The target was human ubiquitin carboxyl-terminal hydrolase 19 (USP19), a deubiquitinating enzyme. The site of interest spanned strands, their adjoining loops and a short helical turn.

Target segment: LAFVKNDSYEKGPDSVVVHVYVKEICRDTSRVLFREQDFTLIFQTRDGNFLRLHPGCGPHTTFRWQVKLRNLIEPEQCTFCFTASRIDICLRKRQSQRWGGLE

Starting antibody Fv: VH: QVQLVQSGAEVKKPGASVKVSCKASGYTFTDYYIHWVRQAPGQGLEWMGRINPSGGSTKYAPRLQDRVTMTRDTSTSTVYMELSSLRSEDTAVYYCARDEFVGATEVYYFDYWGQGTTVTVSS VL: DVVMTQSPLSLPVTLGQPASISCKSSQSLVYSDGNTYLNWFQQRPGQSPRRLIYKVSNRDSGVPDRFSGSGSGTDFTLKISRVEAEDVGVYYCMQGTHWPYTFGQGTRLEIK

The predicted pose of the binder on its target:
Amino acid sequence: LAFVKNDSYEKGPDSVVVHVYVKEICRDTSRVLFREQDFTLIFQTRDGNFLRLHPGCGPHTTFRWQVKLRNLIEPEQCTFCFTASRIDICLRKRQSQRWGGLE
Amino acid sequence: QVQLVQSGAEVKKPGASVKVSCKASGYTFTDYYIHWVRQAPGQGLEWMGRINPSGGSTKYAPRLQDRVTMTRDTSTSTVYMELSSLRSEDTAVYYCARDEFVGATEVYYFDYWGQGTTVTVSS
Amino acid sequence: DVVMTQSPLSLPVTLGQPASISCKSSQSLVYSDGNTYLNWFQQRPGQSPRRLIYKVSNRDSGVPDRFSGSGSGTDFTLKISRVEAEDVGVYYCMQGTHWPYTFGQGTRLEIK
């Protein structure tokens, strides 16, 4: 599993937003898998700064980052987006409650 | 290697039920939807529905929703499709097919298919 | 339901010659995320369907580069630049944009 620089915040009563700071994501080979209480980011990247932190890895290496969540989500209502500078993940909470933390 | 292995051929009478299994291997079972698609003799493909193995939620084609039930057993990585009140027009090869989650959209690729299960409904 | 109409339904082709299959949808297949979920499948005699092309033009892993997909909106095409004997079978387009998901009626490719 990869360690990635990230942050998160609650967006109202129903959502959690997660930002993952990895650039140059290979869109065709990268995705986020959502389950009821976790998600798994699977990605390839050409981000030189990220790759330098992972000796022996390159643009064809598949990285995996799984996060076990504090509370339940609705997987089919969660979204993700790859931008030039980061990965944005929006988690839809199953219950409208404050989590107080991602994990 | 990703594999979807289905149960064997079935011969049924009209009015009976059939339950076809699809055992998945080579990947994390709960990460992917399983779809069922059927093909009547000499005919094209008809999508029947899908199941999310993580929570067991289902979506069925409207034409079949009153007769089809899909379930799963996560301990054996197996999906089941049961079709009740069989009619002769239900004679077909039944396929399971895998699809990945794509964010919040249920957009399907059907990247791996089972070998097919022949169900014959005859009196 | 979105109707997917393929033409021709039967396509005899001489080995080594090109083949082209049309697929038209009764509604736009552009999804709210900007992607177009039009897929092509090949079913060889006696076999399960195999995905060839996804999202209009992306070849699946292991699919020869003689296969290409194109199109937009409601009009789509699968092309085979040089037909080989192993290409015999039925080709289906399929839309995954609208509920319920639907297939074209199939195009049977044969070597004449």

H: and L: mark the binder's heavy and light chains, each numbered sequentially, and target residues have no prefix. All structures and binding effects were computed, and none was tested experimentally. Each trial mutated the incumbent, the best design up to that point.

Trial 1 made H:F101I+H:A104Y in CDR-H3. The starting design had no reliable pose, so the old contacts were unknown. Predicted binding remained just as poor. The variant could not be placed reliably either, and was dropped.

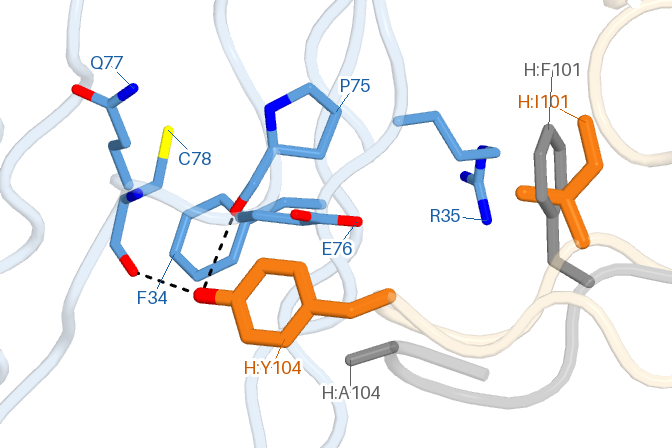
H:F101I+H:A104Y near F34, R35 and P75 to C78, with the old binder overlaid on the new pose (old side chains gray, new ones orange, target residues blue). These views use one predicted model apiece and draw its polar contacts as dashes; the discussion ignores those that don't recur across predictions.

Trial 2 paired H:Y33R+H:F101I, again with no known contacts. With these mutations, the modeled complex stayed as weak as before. It still lacked a trustworthy pose, but became the incumbent, carrying both forward.

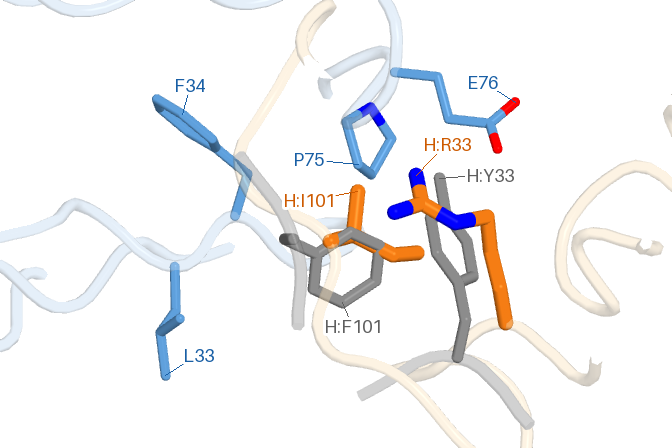
H:Y33R+H:F101I near L33, F34, P75 and E76.

Trial 3 applied H:R33Y+L:Y31F+L:S32T, restoring the CDR-H1 tyrosine and altering CDR-L1 conservatively. This was predicted to leave the binder equally poor. No credible interface emerged, and the incumbent stayed.

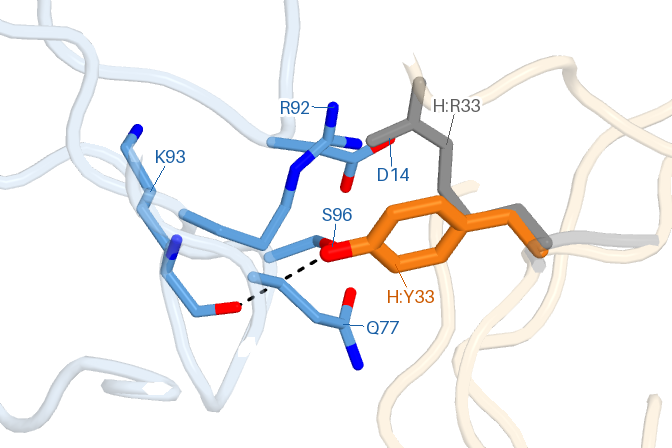
H:R33Y near D14, Q77, R92 and K93, with the old binder overlaid on the new pose.

Trial 4, H:R33Y+H:K59Y, exchanged positive side chains of unknown contacts for aromatic ones. In the prediction, the variant performed on par with the incumbent. Its placement was still uncertain, and it was set aside.

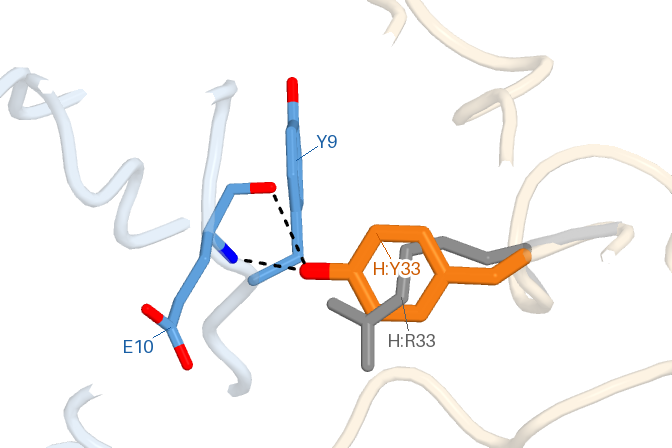
H:R33Y near Y9 and E10, with the old binder overlaid on the new pose.

Trial 5, H:R33Y+L:K55R, joined the same reversion to a CDR-L2 mutation, neither old residue having a known partner. Predicted binding improved greatly, and this became the incumbent. A defined pose appeared, with H:Y33 against E76 and L:R55 resting on D28 and hydrogen bonding to its backbone. Arginine's reach may have helped settle the pose, since restoring the tyrosine alongside other mutations had not sufficed, but neither change was tested alone.

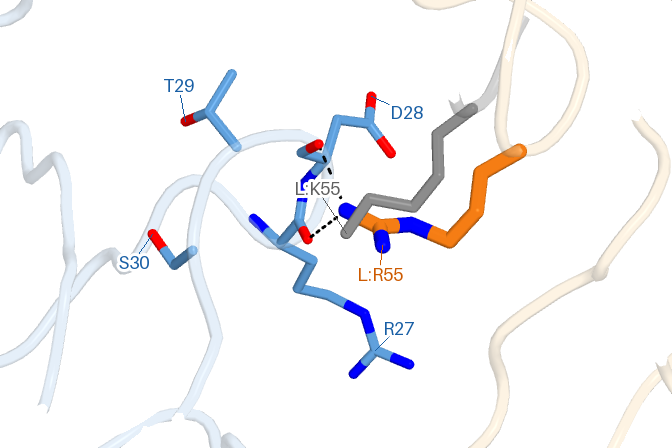
L:K55R beside R27, D28, T29 and S30.

Trial 6, H:N52H+L:R55K, replaced the asparagine that hydrogen bonded to E76 and the arginine on D28. Owing to the pair, the modeled complex weakened sharply, and it was rejected. The pose became unreliable again. Losing either hydrogen bond could have contributed, as could a poor fit of the histidine ring.

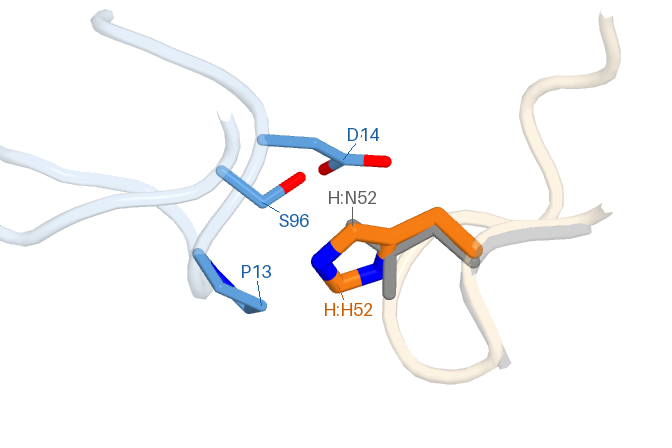
H:N52H near P13, D14 and S96, with the old binder overlaid on the new pose.

Trial 7 made L:N35F, where the CDR-L1 asparagine only grazed R27. The binder was predicted to be about equally potent, and the incumbent stayed. The ring lay against R27 and D28, but a nonpolar group probably gained little from such charged neighbors.

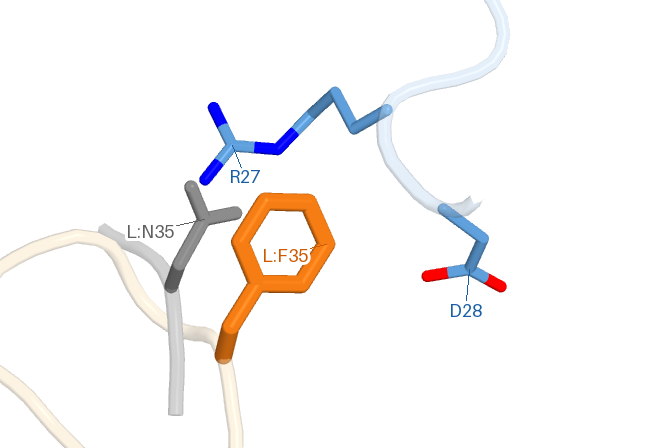
L:N35F beside R27 and D28.

Trial 8 made H:V102L+H:E106P in CDR-H3. The valine had brushed V32, L33, F34 and F80, while the glutamate sat near the likewise negative E76. The variant performed better in the prediction and became the incumbent. H:L102 packed against R31 and L33, H:P106 had no stable target contact, and H:A104 left Q77. The longer leucine plausibly fitted more snugly while proline removed a repulsion, though their shares could not be separated.

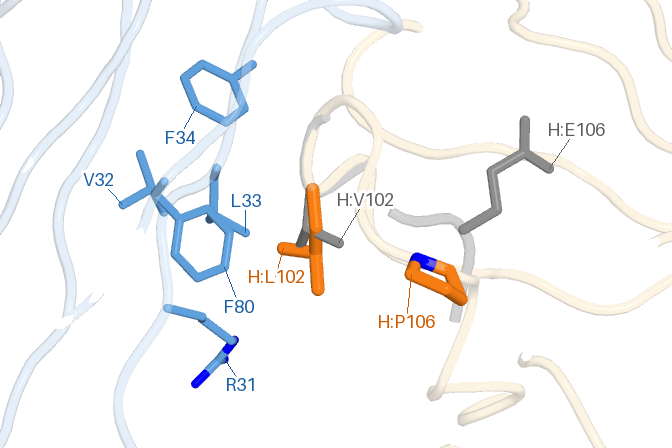
H:V102L+H:E106P with R31 to F34 and F80.

Trial 9, H:L102V+H:P106E+L:N58H, reverted the leucine on R31 and L33 and the noncontacting proline, and replaced a CDR-L2 asparagine lying on D28. Predicted binding worsened, so the incumbent stayed. The loose valine contacts and the like-charge pairing with E76 returned. Histidine still touched D28, making the reversions the likelier cause.

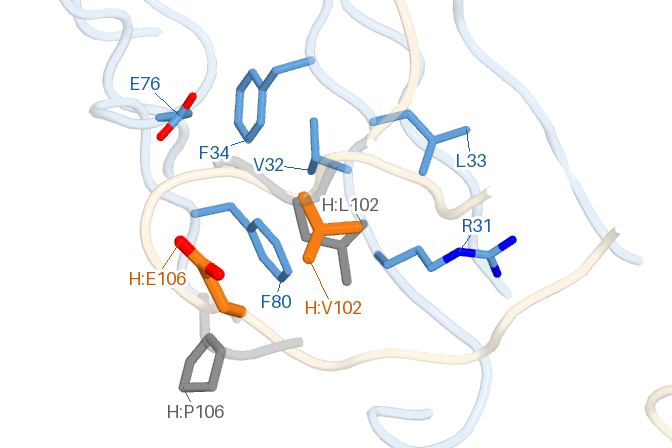
H:L102V+H:P106E with R31 to F34, E76 and F80.

Trial 10 made H:S54K+H:Y109E+L:N58H. The serine had hydrogen bonded to E36, the tyrosine had grazed R31, and the asparagine had rested on D28. Owing to these mutations, the modeled complex weakened greatly and was discarded. Although the new charges looked complementary to E36 and R31, no reliable pose remained to explain the loss.

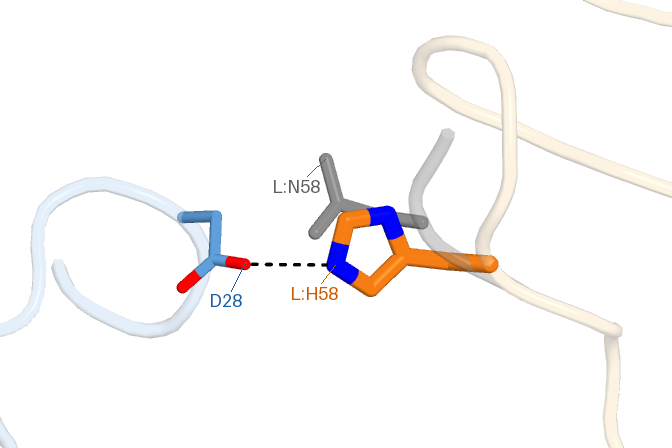
L:N58H beside D28.

Trial 11, L:N58R+L:W99Y, changed the same asparagine on D28 and a CDR-L3 tryptophan with no lasting target contact. Expected potency was about equal, and neither mutation was kept. Arginine lay on D28 without forming a salt bridge, tyrosine found no steady partner, and H:A104 lost a backbone hydrogen bond to E76. Merely placing opposite charges together apparently added little.

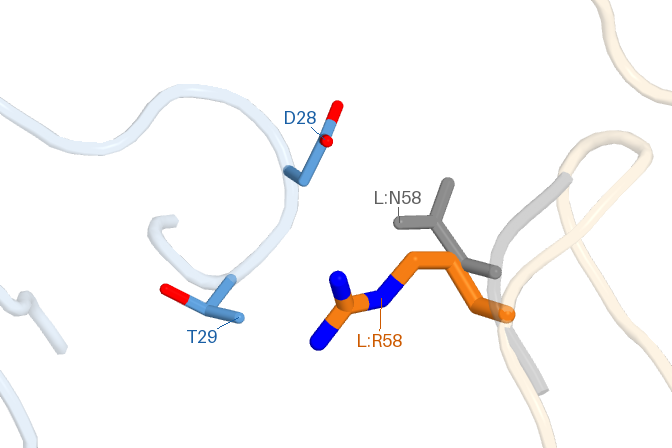
L:N58R beside D28 and T29.

Trial 12 made H:S57R+L:R55K. The CDR-H2 serine had hydrogen bonded to E76, and the arginine to the backbones of R27 and D28. The variant outperformed the incumbent in the prediction and replaced it. H:R57 formed a salt bridge with E76, while H:R50 lost its own. L:K55 stayed against D28 without the hydrogen bonds. The new bridge was the likelier source of the gain, and arginine at L:55 was evidently dispensable in this background.

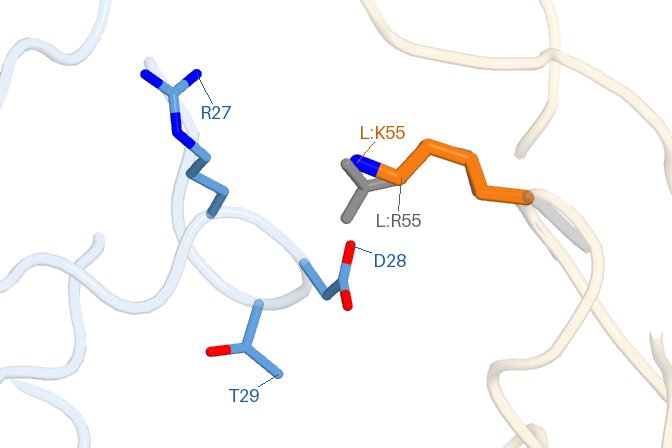
L:R55K beside R27, D28 and T29.

Trial 13, H:R57S+H:P106E, replaced the arginine bridging to E76 and the noncontacting proline. Computed binding worsened, and the incumbent stayed. E76 regained its bonds to H:S57 and H:R50, but again had H:E106 nearby. L:N35 gained a hydrogen bond to the R27 backbone, whereas H:L102 came off L33 and L:N58 off D28. A less favorable charge balance around E76 and looser packing may both have mattered.

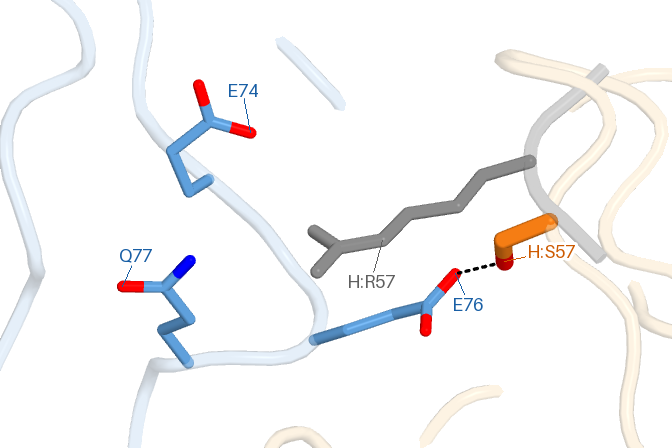
H:R57S near E74, E76 and Q77.

Trial 14 made H:N52Y+H:S54T+L:K55Y, at residues that respectively hydrogen bonded to E76, hydrogen bonded to E36 and touched D28. With these mutations the modeled complex weakened, and it was dropped. H:Y52 bonded to E36 and covered P75 and E76, H:T54 touched E36 without serine's hydrogen bond, and L:Y55 stayed on D28. H:Y33 and H:R50 gained bonds to E76, but H:E100 lost its packing on R31, as did L:N58 on D28. The added bulk may have shifted the binder at the expense of those contacts.

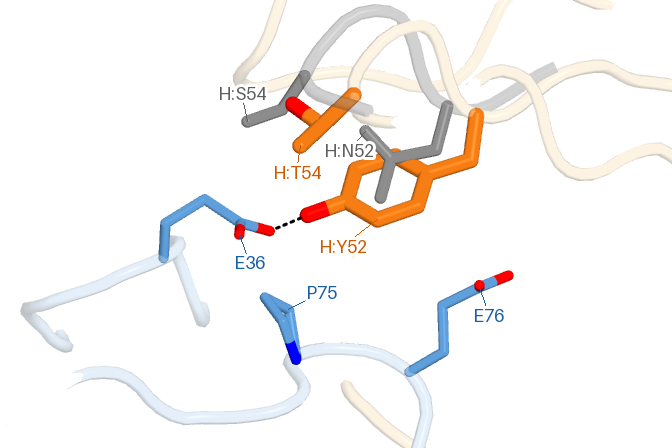
H:N52Y+H:S54T near E36, P75 and E76.

Trial 15, H:R57Y+H:L102V+H:P106E, replaced the arginine paired with E76, the leucine on R31 and L33, and the proline. The binder was predicted to be far less potent and was rejected. Tyrosine and valine made only glancing contacts, H:E106 sat near E76, and L:N58 left D28. The restored bridge from H:R50 to E76 apparently could not offset losses at both patches.

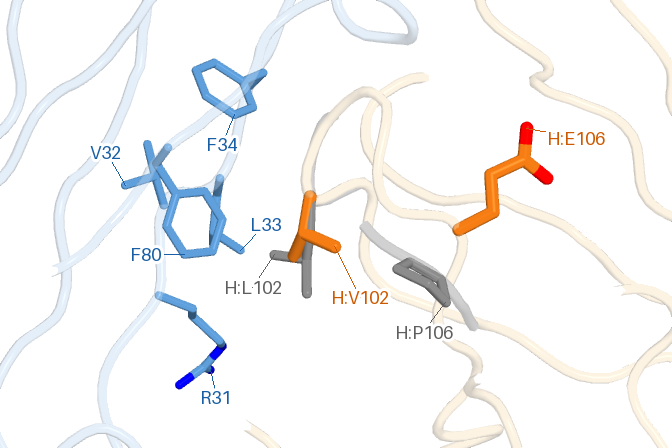
H:L102V+H:P106E with R31 to F34 and F80.

Trial 16, H:N52Y+H:L102V+H:P106E, combined the same CDR-H3 reversions with replacement of the asparagine bonded to E76. The variant performed far worse than the incumbent in the prediction and was discarded. Tyrosine again engaged E36, P75 and E76, and H:R50 bridged to E76, but valine touched only lightly and H:E100 lost its packing on R31. H:E106 had no steady contact here, so poorer packing seemed a better explanation than repulsion.

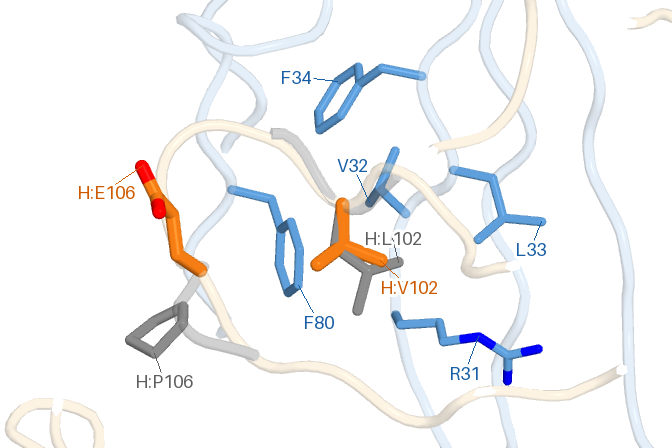
H:L102V+H:P106E near R31, V32, L33, F34 and F80.

Trial 17, H:N52R+H:L102V, changed the asparagine on E76 and the leucine on R31 and L33, leaving the proline in place. Predicted binding worsened, and the incumbent stayed. Arginine formed salt bridges with E36, E74 and E76, and H:Y33 hydrogen bonded to E76. However, the arginine also approached the positive R94, valine sat loosely, and H:E100 again lost its packing on R31. These costs may have outweighed the added bridges.

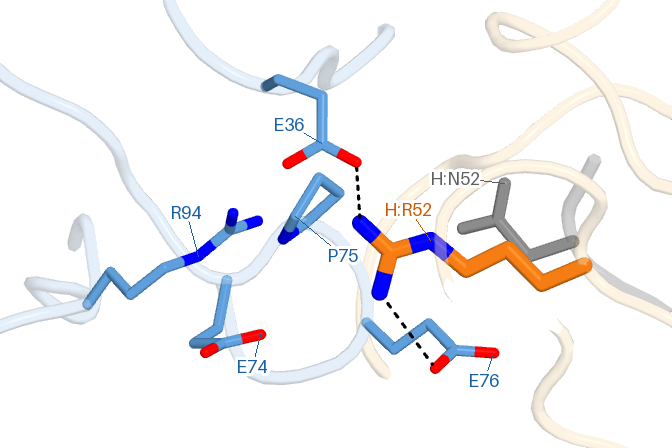
H:N52R among E36, E74, P75, E76 and R94.

The best design was that of trial 12, differing from the start by H:S57R+H:F101I+H:V102L+H:E106P. Its predicted binding was far better than the start's, with moderate confidence in the interface.

Final design: VH: QVQLVQSGAEVKKPGASVKVSCKASGYTFTDYYIHWVRQAPGQGLEWMGRINPSGGRTKYAPRLQDRVTMTRDTSTSTVYMELSSLRSEDTAVYYCARDEILGATPVYYFDYWGQGTTVTVSS VL: DVVMTQSPLSLPVTLGQPASISCKSSQSLVYSDGNTYLNWFQQRPGQSPRRLIYKVSNRDSGVPDRFSGSGSGTDFTLKISRVEAEDVGVYYCMQGTHWPYTFGQGTRLEIK

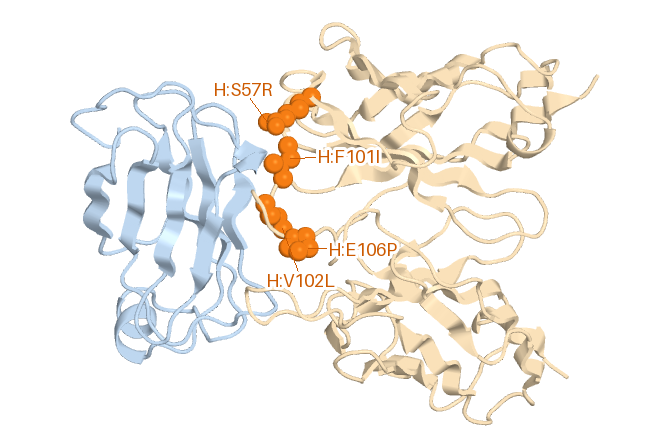
The final complex, with the target pale blue, the binder pale orange and side chains that differ from the start as orange spheres.

Overall, the predictions favored a CDR-H3 fitted closely to the R31 to F34 strand. This meant leucine over valine at H:102 against R31 and L33, with the acidic H:E100 and a hydrogen bond from H:Y109 holding R31. Backbone hydrogen bonds joined H:I101 to F34 and H:A104 to C78. Around E76, the favored design offered a positive H:R57, a compact polar H:N52 and an aromatic H:Y33, with proline in place of glutamate at H:106. The small hydroxyl side chain of H:S54 served E36, H:D31 rested on R35, and L:K55 and L:N58 covered D28.

The predictions disfavored combinations that enlarged H:52 or H:54, removed the arginine at H:57, shortened H:102 or returned an acid to H:106, although none of these changes was tested alone. Extra contacts on the acidic patch did not pay when packing on R31 was lost.